Side-Chain Changes in a Minibinder for an HD Domain Protein

The binder covers a largely helical surface of an HD domain-containing protein from Chloroflexota, where exposed aliphatic and aromatic side chains lie among arginines. The binder itself has 81 residues and meets this surface with two helices. All structures and binding effects here are computed predictions, not experimental findings.

Target sequence: MGLFLPSGLPLVAKKRFTVHQRLRYRIEQFCKGLQASLRAPDERLAESVLSPVELALFRRMPLDARRHSLDVLRTLQREGDVPHPLAVAALLHDVGKAAAIEMGAYLGLWLRGPIVLLEALAPGLLKRLAAPRPARSLRYALYVQLHHAAIGAAWAQEAGCSELTCWLIAHHQDASANGDPERMALLARLRRADSEN

Starting binder: SDQQIADIILLLTVIIAAAELAIFLMREYERLKREDAENGDDSPAARFRREVVFSRIRTTLNFIRDLIIDLIEAIRRYLNN

Modelled complex:
């Protein structure tokens, strides 16, 4: 499950790539990503699973997040039966990211490169720079980048999602999460499907 | 080596080009938002159009991130020679 680097290159093959070969691969993936943005997500699956309030929440997410969340649910369905709370969690797990976009904190898009560099060079500093107060600011955009799972869980609770759904959303990126065996199994399914997409 | 320096310059050149594209896309996103607001256009088609540009901004930023990681590796290899 952890055989590939985040860049999408196989671990074994990485050592044999020249700079030019790696750059060609990067350009190919970039072009694929630009083409994928033209695909309108088929939201009929979300309409069949989500209540009207939950669906309105789902639709606050940007296109990428909506497409990703649908693909996560489809992956779960291919693997087996999907309990309703897990299906809702799959569709809404990234909804907290909408908080920055709705505040007009689009400067967070500018921060993505620096965030990667800062996390690589000075782990932990990002946490100190983030500010939780909603505002049109870089510090709030950083806070949302770090805390979207908790934000999303709170929004899901307000929308009337089950306690299990909210728990799954809150912990979908928390490697230290603890819970009864059934909850941990569902969380593992969600994380696996999320990593595959 | 001269090849390692050339590789570093190539990566920097592509990163700069991608940064210019990201800036262009951000300006296009804001332009579409203004035009749609001025025209009162809340249609699904108008939203989809804006969201395609937004998605391309994110794709471009991810590309830049990956190139910066590759650049750091290239610099480290040069310094270790």
């Amino acid at each position: 499950m952890g055989l590939f680097l985040p860049s999408g290159l196989p671990l074994v093959a990485k050592k044999r790539f020249t700079v030019h070969q790696r750059l060609r691969y990067r350009i190919e993936q970039f072009c694929k990503g630009l083409q994928a943005s033209l695909r309108a997500p088929d939201e009929r699956l979300a309409e069949s699973v989500l209540s009207p309030v939950e669906l309105a929440l789902f639709r606050r997410m940007p296109l990428d997040a909506r497409r990703h969340s649908l693909d996560v649910l489809r992956t779960l369905q291919r693997e087996g039966d999907v309990p309703h709370p897990l299906a809702v969690a799959a569709l809404l797990h990234d909804v907290g990211k909408a908080a920055a976009i709705e505040m007009g904190a689009y400067l967070g898009l500018w921060l993505r490169g620096p965030i990667v560099l800062l996390e690589a060079l000075a782990p932990g500093l990002l946490k100190r720079l983030a500010a939780p107060r909603p505002a049109r600011s870089l510090r709030y955009a950083l806070y949302v980048q770090l805390h979207h799972a908790a934000i999303g869980a709170a929004w899901a609770q307000e929308a009337g999602c089950s306690e299990l759904t909210c728990w799954l959303i809150a912990h979908h990126q928390d490697a230290s999460a603890n819970g009864d065996p059934e909850r941990m199994a569902l969380l593992a399914r969600l994380r696996r499907a999320d990593s595959e997409n | 080596s001269d090849q390692q320096i050339a590789d570093i310059i190539l990566l920097l050149t592509v990163i700069i080009a991608a940064a210019e594209l990201a800036i262009f896309l951000m300006r296009e996103y804001e332009r579409l938002k203004r035009e749609d607001a001025e025209n009162g256009d809340d249609s699904p088609a108008a939203r989809f159009r804006r969201e395609v540009v937004f998605s391309r901004i994110r794709t471009t930023l991810n590309f830049i991130r990956d190139l910066i990681i590759d650049l750091i590796e290239a610099i480290r290899r040069y310094l270790n020679n």

At the start, binder helix 1 rests on target residues including V19, L23 and F30, while helix 2 runs from the neighbourhood of target L63, past F30, to R22. Each round makes one change to the baseline, meaning the best design so far.

Round 1. The change is R47I, in helix 2. Predicted outcome: essentially no change in affinity. Binder R47 lies against target R59 and hydrogen-bonds to its backbone, but also sits near the like charge of target R66. Isoleucine makes no lasting contact. Relief from repulsion may offset the lost bond, and the starting design remains the baseline.

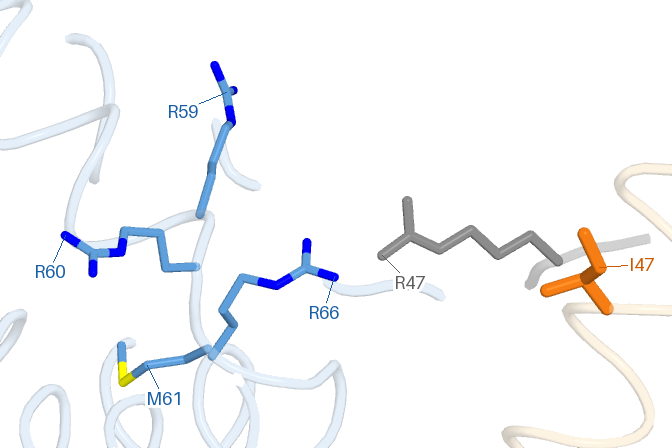
R47I beside target R59, R60, M61 and R66, with the old side chain in gray, the new one in orange and target residues in blue. Only one of the repeated predictions is pictured each time, with dashes for its possible hydrogen bonds; a bond that most other predictions lack is treated as absent in the text.

Round 2. It would seem that R65W, in helix 2, leaves predicted affinity for the target much higher. The arginine has no steady partner, whereas the tryptophan lies against target G113 and P114. Glycine exposes the backbone and proline offers a nonpolar ring, so together they probably make a good seat for a flat indole. R65W joins the baseline.

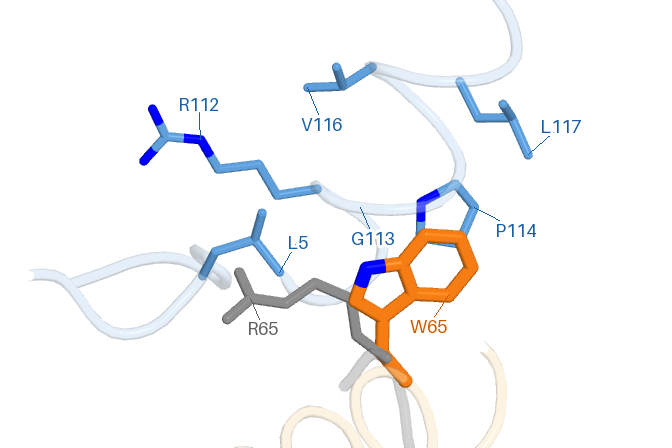
R65W with target R112, G113, P114, V116 and L117.

Round 3. What F48R, in helix 2, is predicted to do to binding is weaken it. The phenylalanine nestles among target L38, R39, A40 and L63, while arginine only grazes A40. Neighbouring binder R47 also loses its hydrogen bonds to the target backbone. A positive charge is likely a poor match for a mostly nonpolar patch with an arginine at its edge. F48 stays.

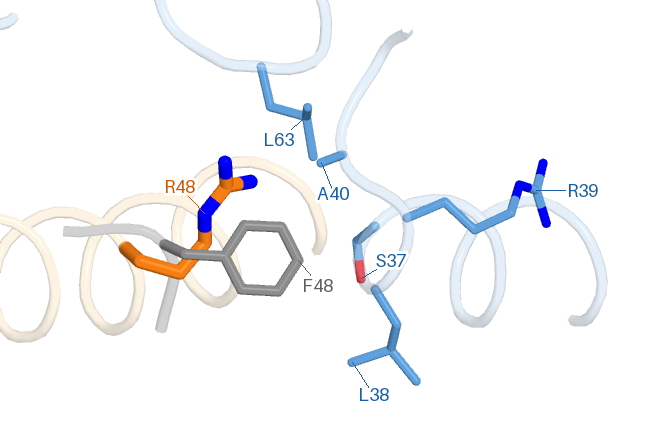
F48R among target S37, L38, R39, A40 and L63.

Round 4. When E28L is applied to helix 1, binding is expected to weaken sharply. Neither side chain has steady contact with the target, yet the whole binder shifts. Binder D7 and L11 leave target V19, and binder L10 leaves target L23, while new contacts appear, including a salt bridge from binder D66 to target R26. The contacts do not explain why the shift occurs. The change is dropped.

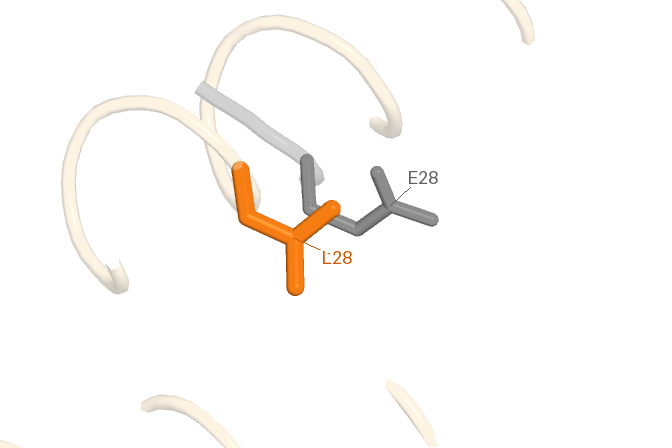
E28L with the old binder laid onto the new pose and no target residue near enough to draw.

Round 5. Adding I57T to helix 2 should make predicted binding little different. Threonine touches target W110, where isoleucine has no steady contact in this baseline. Binder M26 also settles against that tryptophan, and binder W65 reaches target L117. These additions bring no evident benefit, and the baseline keeps I57.

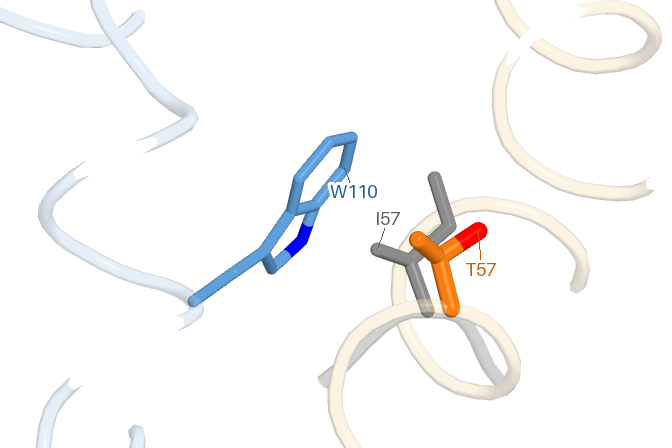
I57T next to target W110.

Round 6. The R58G variant alters helix 2 of the baseline. Toward the target, it is predicted to be the stronger binder. Arginine lies against target L3 and forms a salt bridge with target D64; glycine gives these up and merely brushes target W110. Farther along, binder R77 gains a hydrogen bond to the backbone of target K15. Since glycine usually destabilizes helices, the local chemistry offers no obvious gain, but removing bulk may let the helix seat better. R58G is carried forward with R65W.

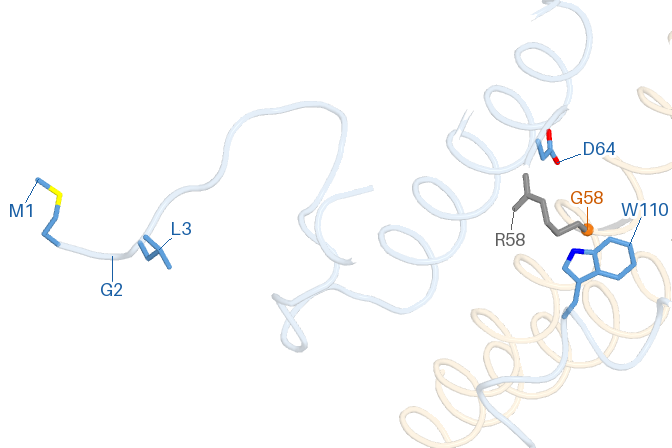
R58G with target M1, G2, L3, D64 and W110.

Round 7. The change is G58M, at the same position. Predicted outcome: loss of affinity. Methionine reaches target Y106, and binder W65 gains contact with target W110. However, binder F54 and I57 come away from that tryptophan, and binder E51 from target P62. Both methionine and arginine fare worse than glycine, which suggests that a long side chain here hinders the surrounding fit. G58 stays.

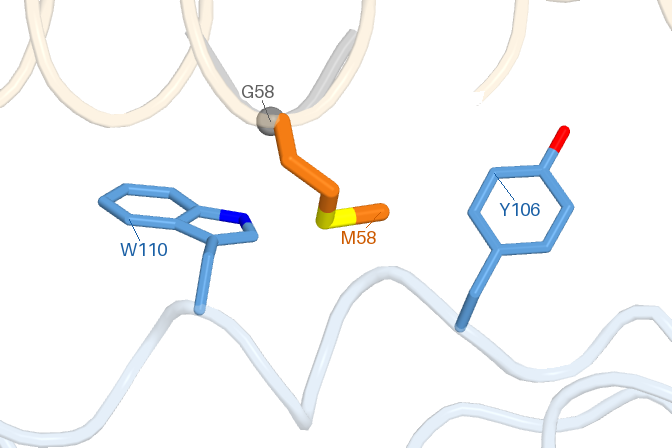
G58M beside target Y106 and W110.

Round 8. It would seem that L67F, in helix 2, leaves computed affinity far lower. Leucine rests against target R26, whose long side chain offers a hydrocarbon stem as well as a charge. With phenylalanine, the binder cannot be placed reliably, so there are no new contacts to interpret. The larger, rigid ring may simply not fit. The baseline keeps L67.

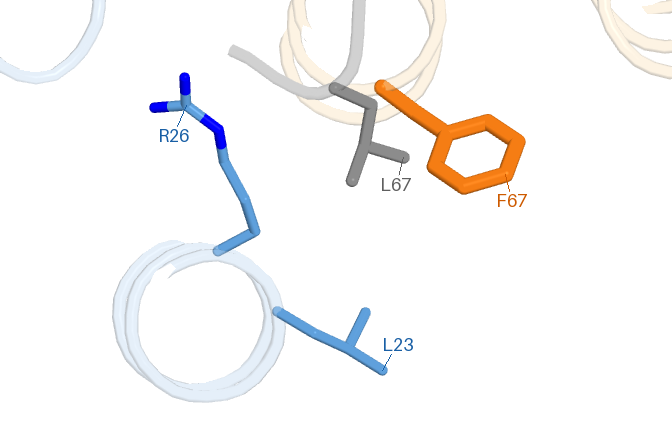
L67F near target L23 and R26.

Round 9. What M26F, in helix 1, does to modelled binding is leave it much as it is. Methionine skims target Y106 and L107, while phenylalanine makes fuller contact with Y106. Pairing the aromatic rings brings no clear advantage, perhaps because this position contributes little to the interface. The change is not kept.

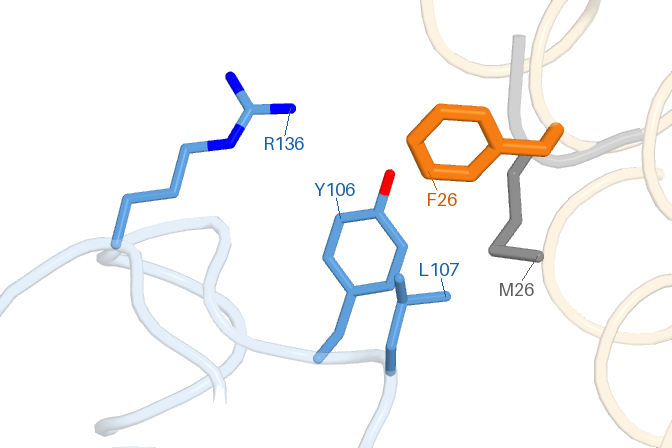
M26F with target Y106, L107 and R136.

Round 10. When F63R is applied to helix 2, the hold on the target is predicted to weaken greatly. Phenylalanine fits against target R26, I27 and F30, whereas the arginine variant has no dependable bound arrangement. The change probably costs twice, removing nonpolar packing and putting a positive charge beside target R26. F63 stays.

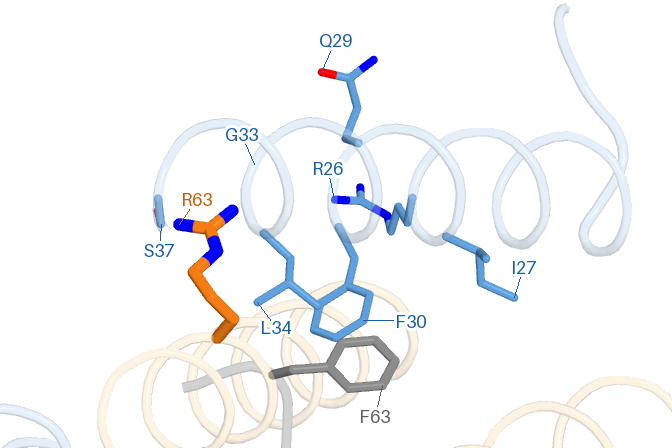
F63R among target R26, I27, Q29, F30 and L34.

Round 11. Adding F48V to the binder is expected to make binding much weaker. In the current baseline the ring touches target L38, A40 and L63, and valine keeps hold of none of them. Read with round 3, this suggests that the site needs both reach and nonpolar character: arginine is long but charged, and valine nonpolar but short. The baseline is unchanged.

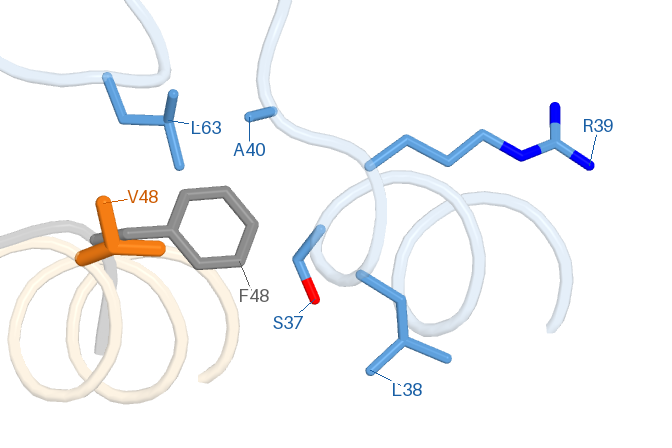
F48V with target S37, L38, R39, A40 and L63.

Round 12. The L61Y variant is built on helix 2 of the baseline. It is predicted to be by far the weaker binder of the pair. Leucine leans on target W110, but with tyrosine no trustworthy model of the complex emerges. Extra bulk or a buried hydroxyl could be responsible, though neither can be confirmed from contacts. L61 is retained.

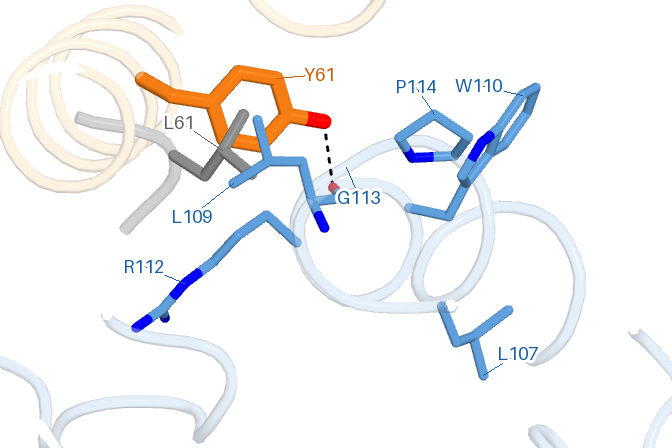
L61Y near target L107, L109, W110, G113 and P114.

Round 13. The change is L11Q, in helix 1. Predicted outcome: about the same affinity. Leucine sits against target V19, while glutamine only brushes V19 and L23. Binder L10 loses contact with target H20, and binder R77 its bond to target K15. These contacts appear dispensable, which also argues against that bond as the main cause of the gain in round 6. The baseline keeps L11.

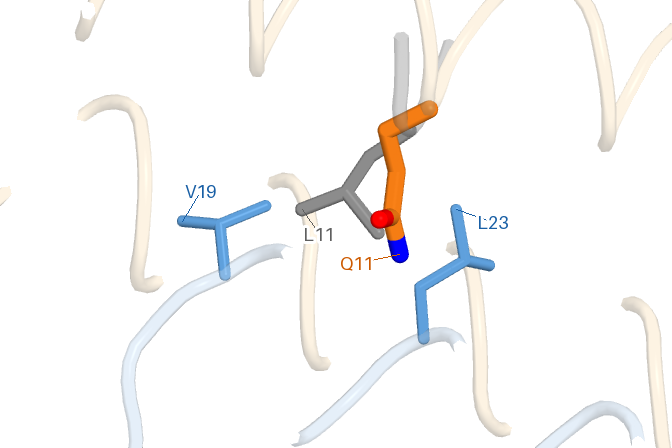
L11Q beside target V19 and L23.

Round 14. It would seem that S55R, in helix 2, leaves predicted affinity much lower. The small serine hydrogen-bonds to target D64. Arginine instead presses against target S37 and D64 and bonds to the S37 backbone. Meanwhile binder Y29 and E30 lose their contacts with target Y106, and binder R47 its bond to target R59. The long side chain probably crowds a close approach between the proteins. S55 stays.

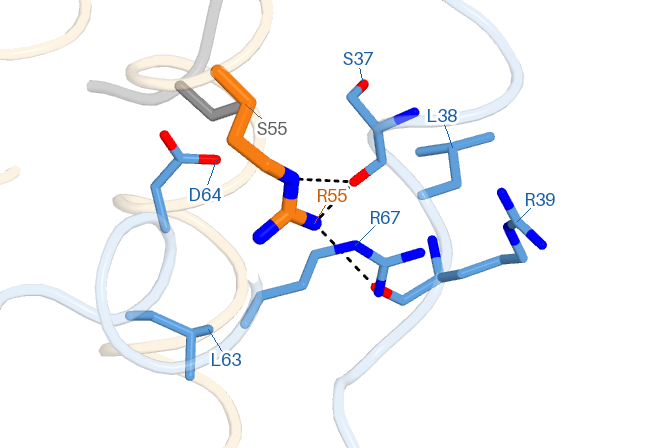
S55R among target S37, L38, L63, D64 and R67.

Round 15. What F54L, in helix 2, is predicted to do to binding is leave it roughly as is. Phenylalanine spans target P62, I101, Y106 and W110. Leucine retains I101 and Y106, and binder I57 also loses touch with target W110. A smaller nonpolar side chain apparently suffices here, but without a gain the baseline keeps F54.

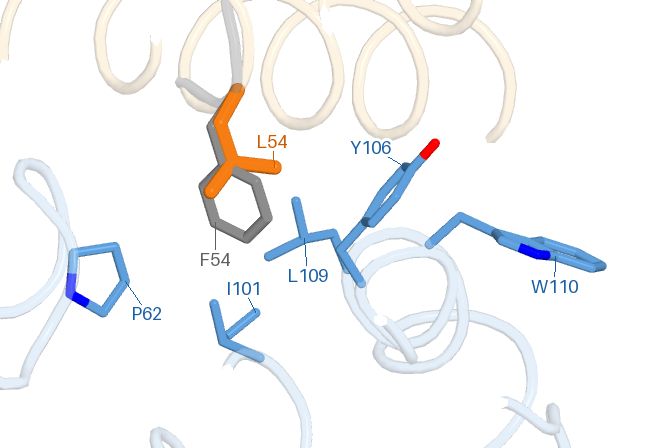
F54L with target P62, I101, Y106, L109 and W110.

Round 16. When R56L is applied to helix 2, computed binding persists almost unchanged. Arginine hydrogen-bonds to target S37 and the backbone of target L34, while leucine makes nonpolar contact with both. Binder S55 and T59 take up hydrogen bonds to target S37, although some packing is lost, including binder F48 against target L38. The gains and losses may cancel, and R56 stays.

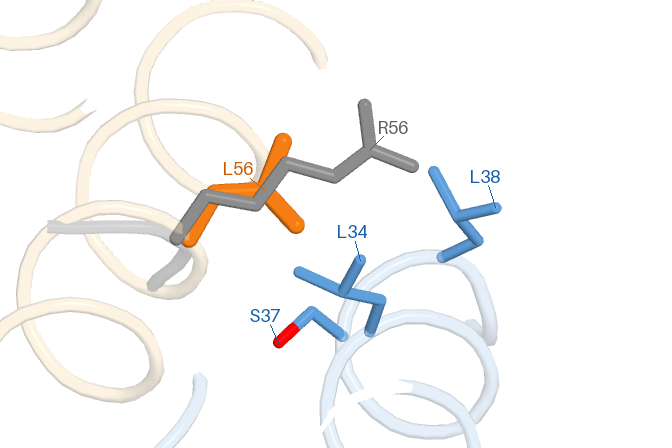
R56L beside target L34, S37 and L38.

The best design overall carries R65W and R58G. It is predicted to bind far better than the starting design, and its interface is modelled with confidence.

Final binder: SDQQIADIILLLTVIIAAAELAIFLMREYERLKREDAENGDDSPAARFRREVVFSRIGTTLNFIWDLIIDLIEAIRRYLNN

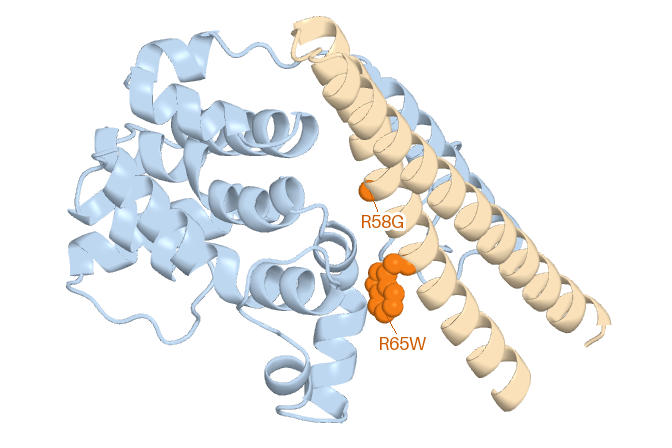
The whole final complex, with the target in pale blue, the binder in pale orange and the changes R58G and R65W as orange spheres.

Against this target, the predictions favor an interface carried mainly by nonpolar side chains along helix 2. Binder position 48 needs a large nonpolar group such as phenylalanine to reach target L38, A40 and L63. Phenylalanine also suits binder position 63, against target R26, I27 and F30, and tryptophan suits position 65, over target G113 and P114. Leucine is preferred to the aromatic rings tried at binder positions 61 and 67, facing target W110 and R26 respectively.

Between these anchors, the predictions favor small residues: serine at binder position 55, bonding to target D64, and glycine at 58. Binder positions 11, 26, 47, 54, 56 and 57 each tolerate the replacement tried, without benefit. The changes to avoid in the binder are arginine at 48 or 63, a short side chain at 48, long ones at 55 or 58, bulky rings at 61 or 67, and leucine in place of E28, even though that glutamate has no steady contact with the target.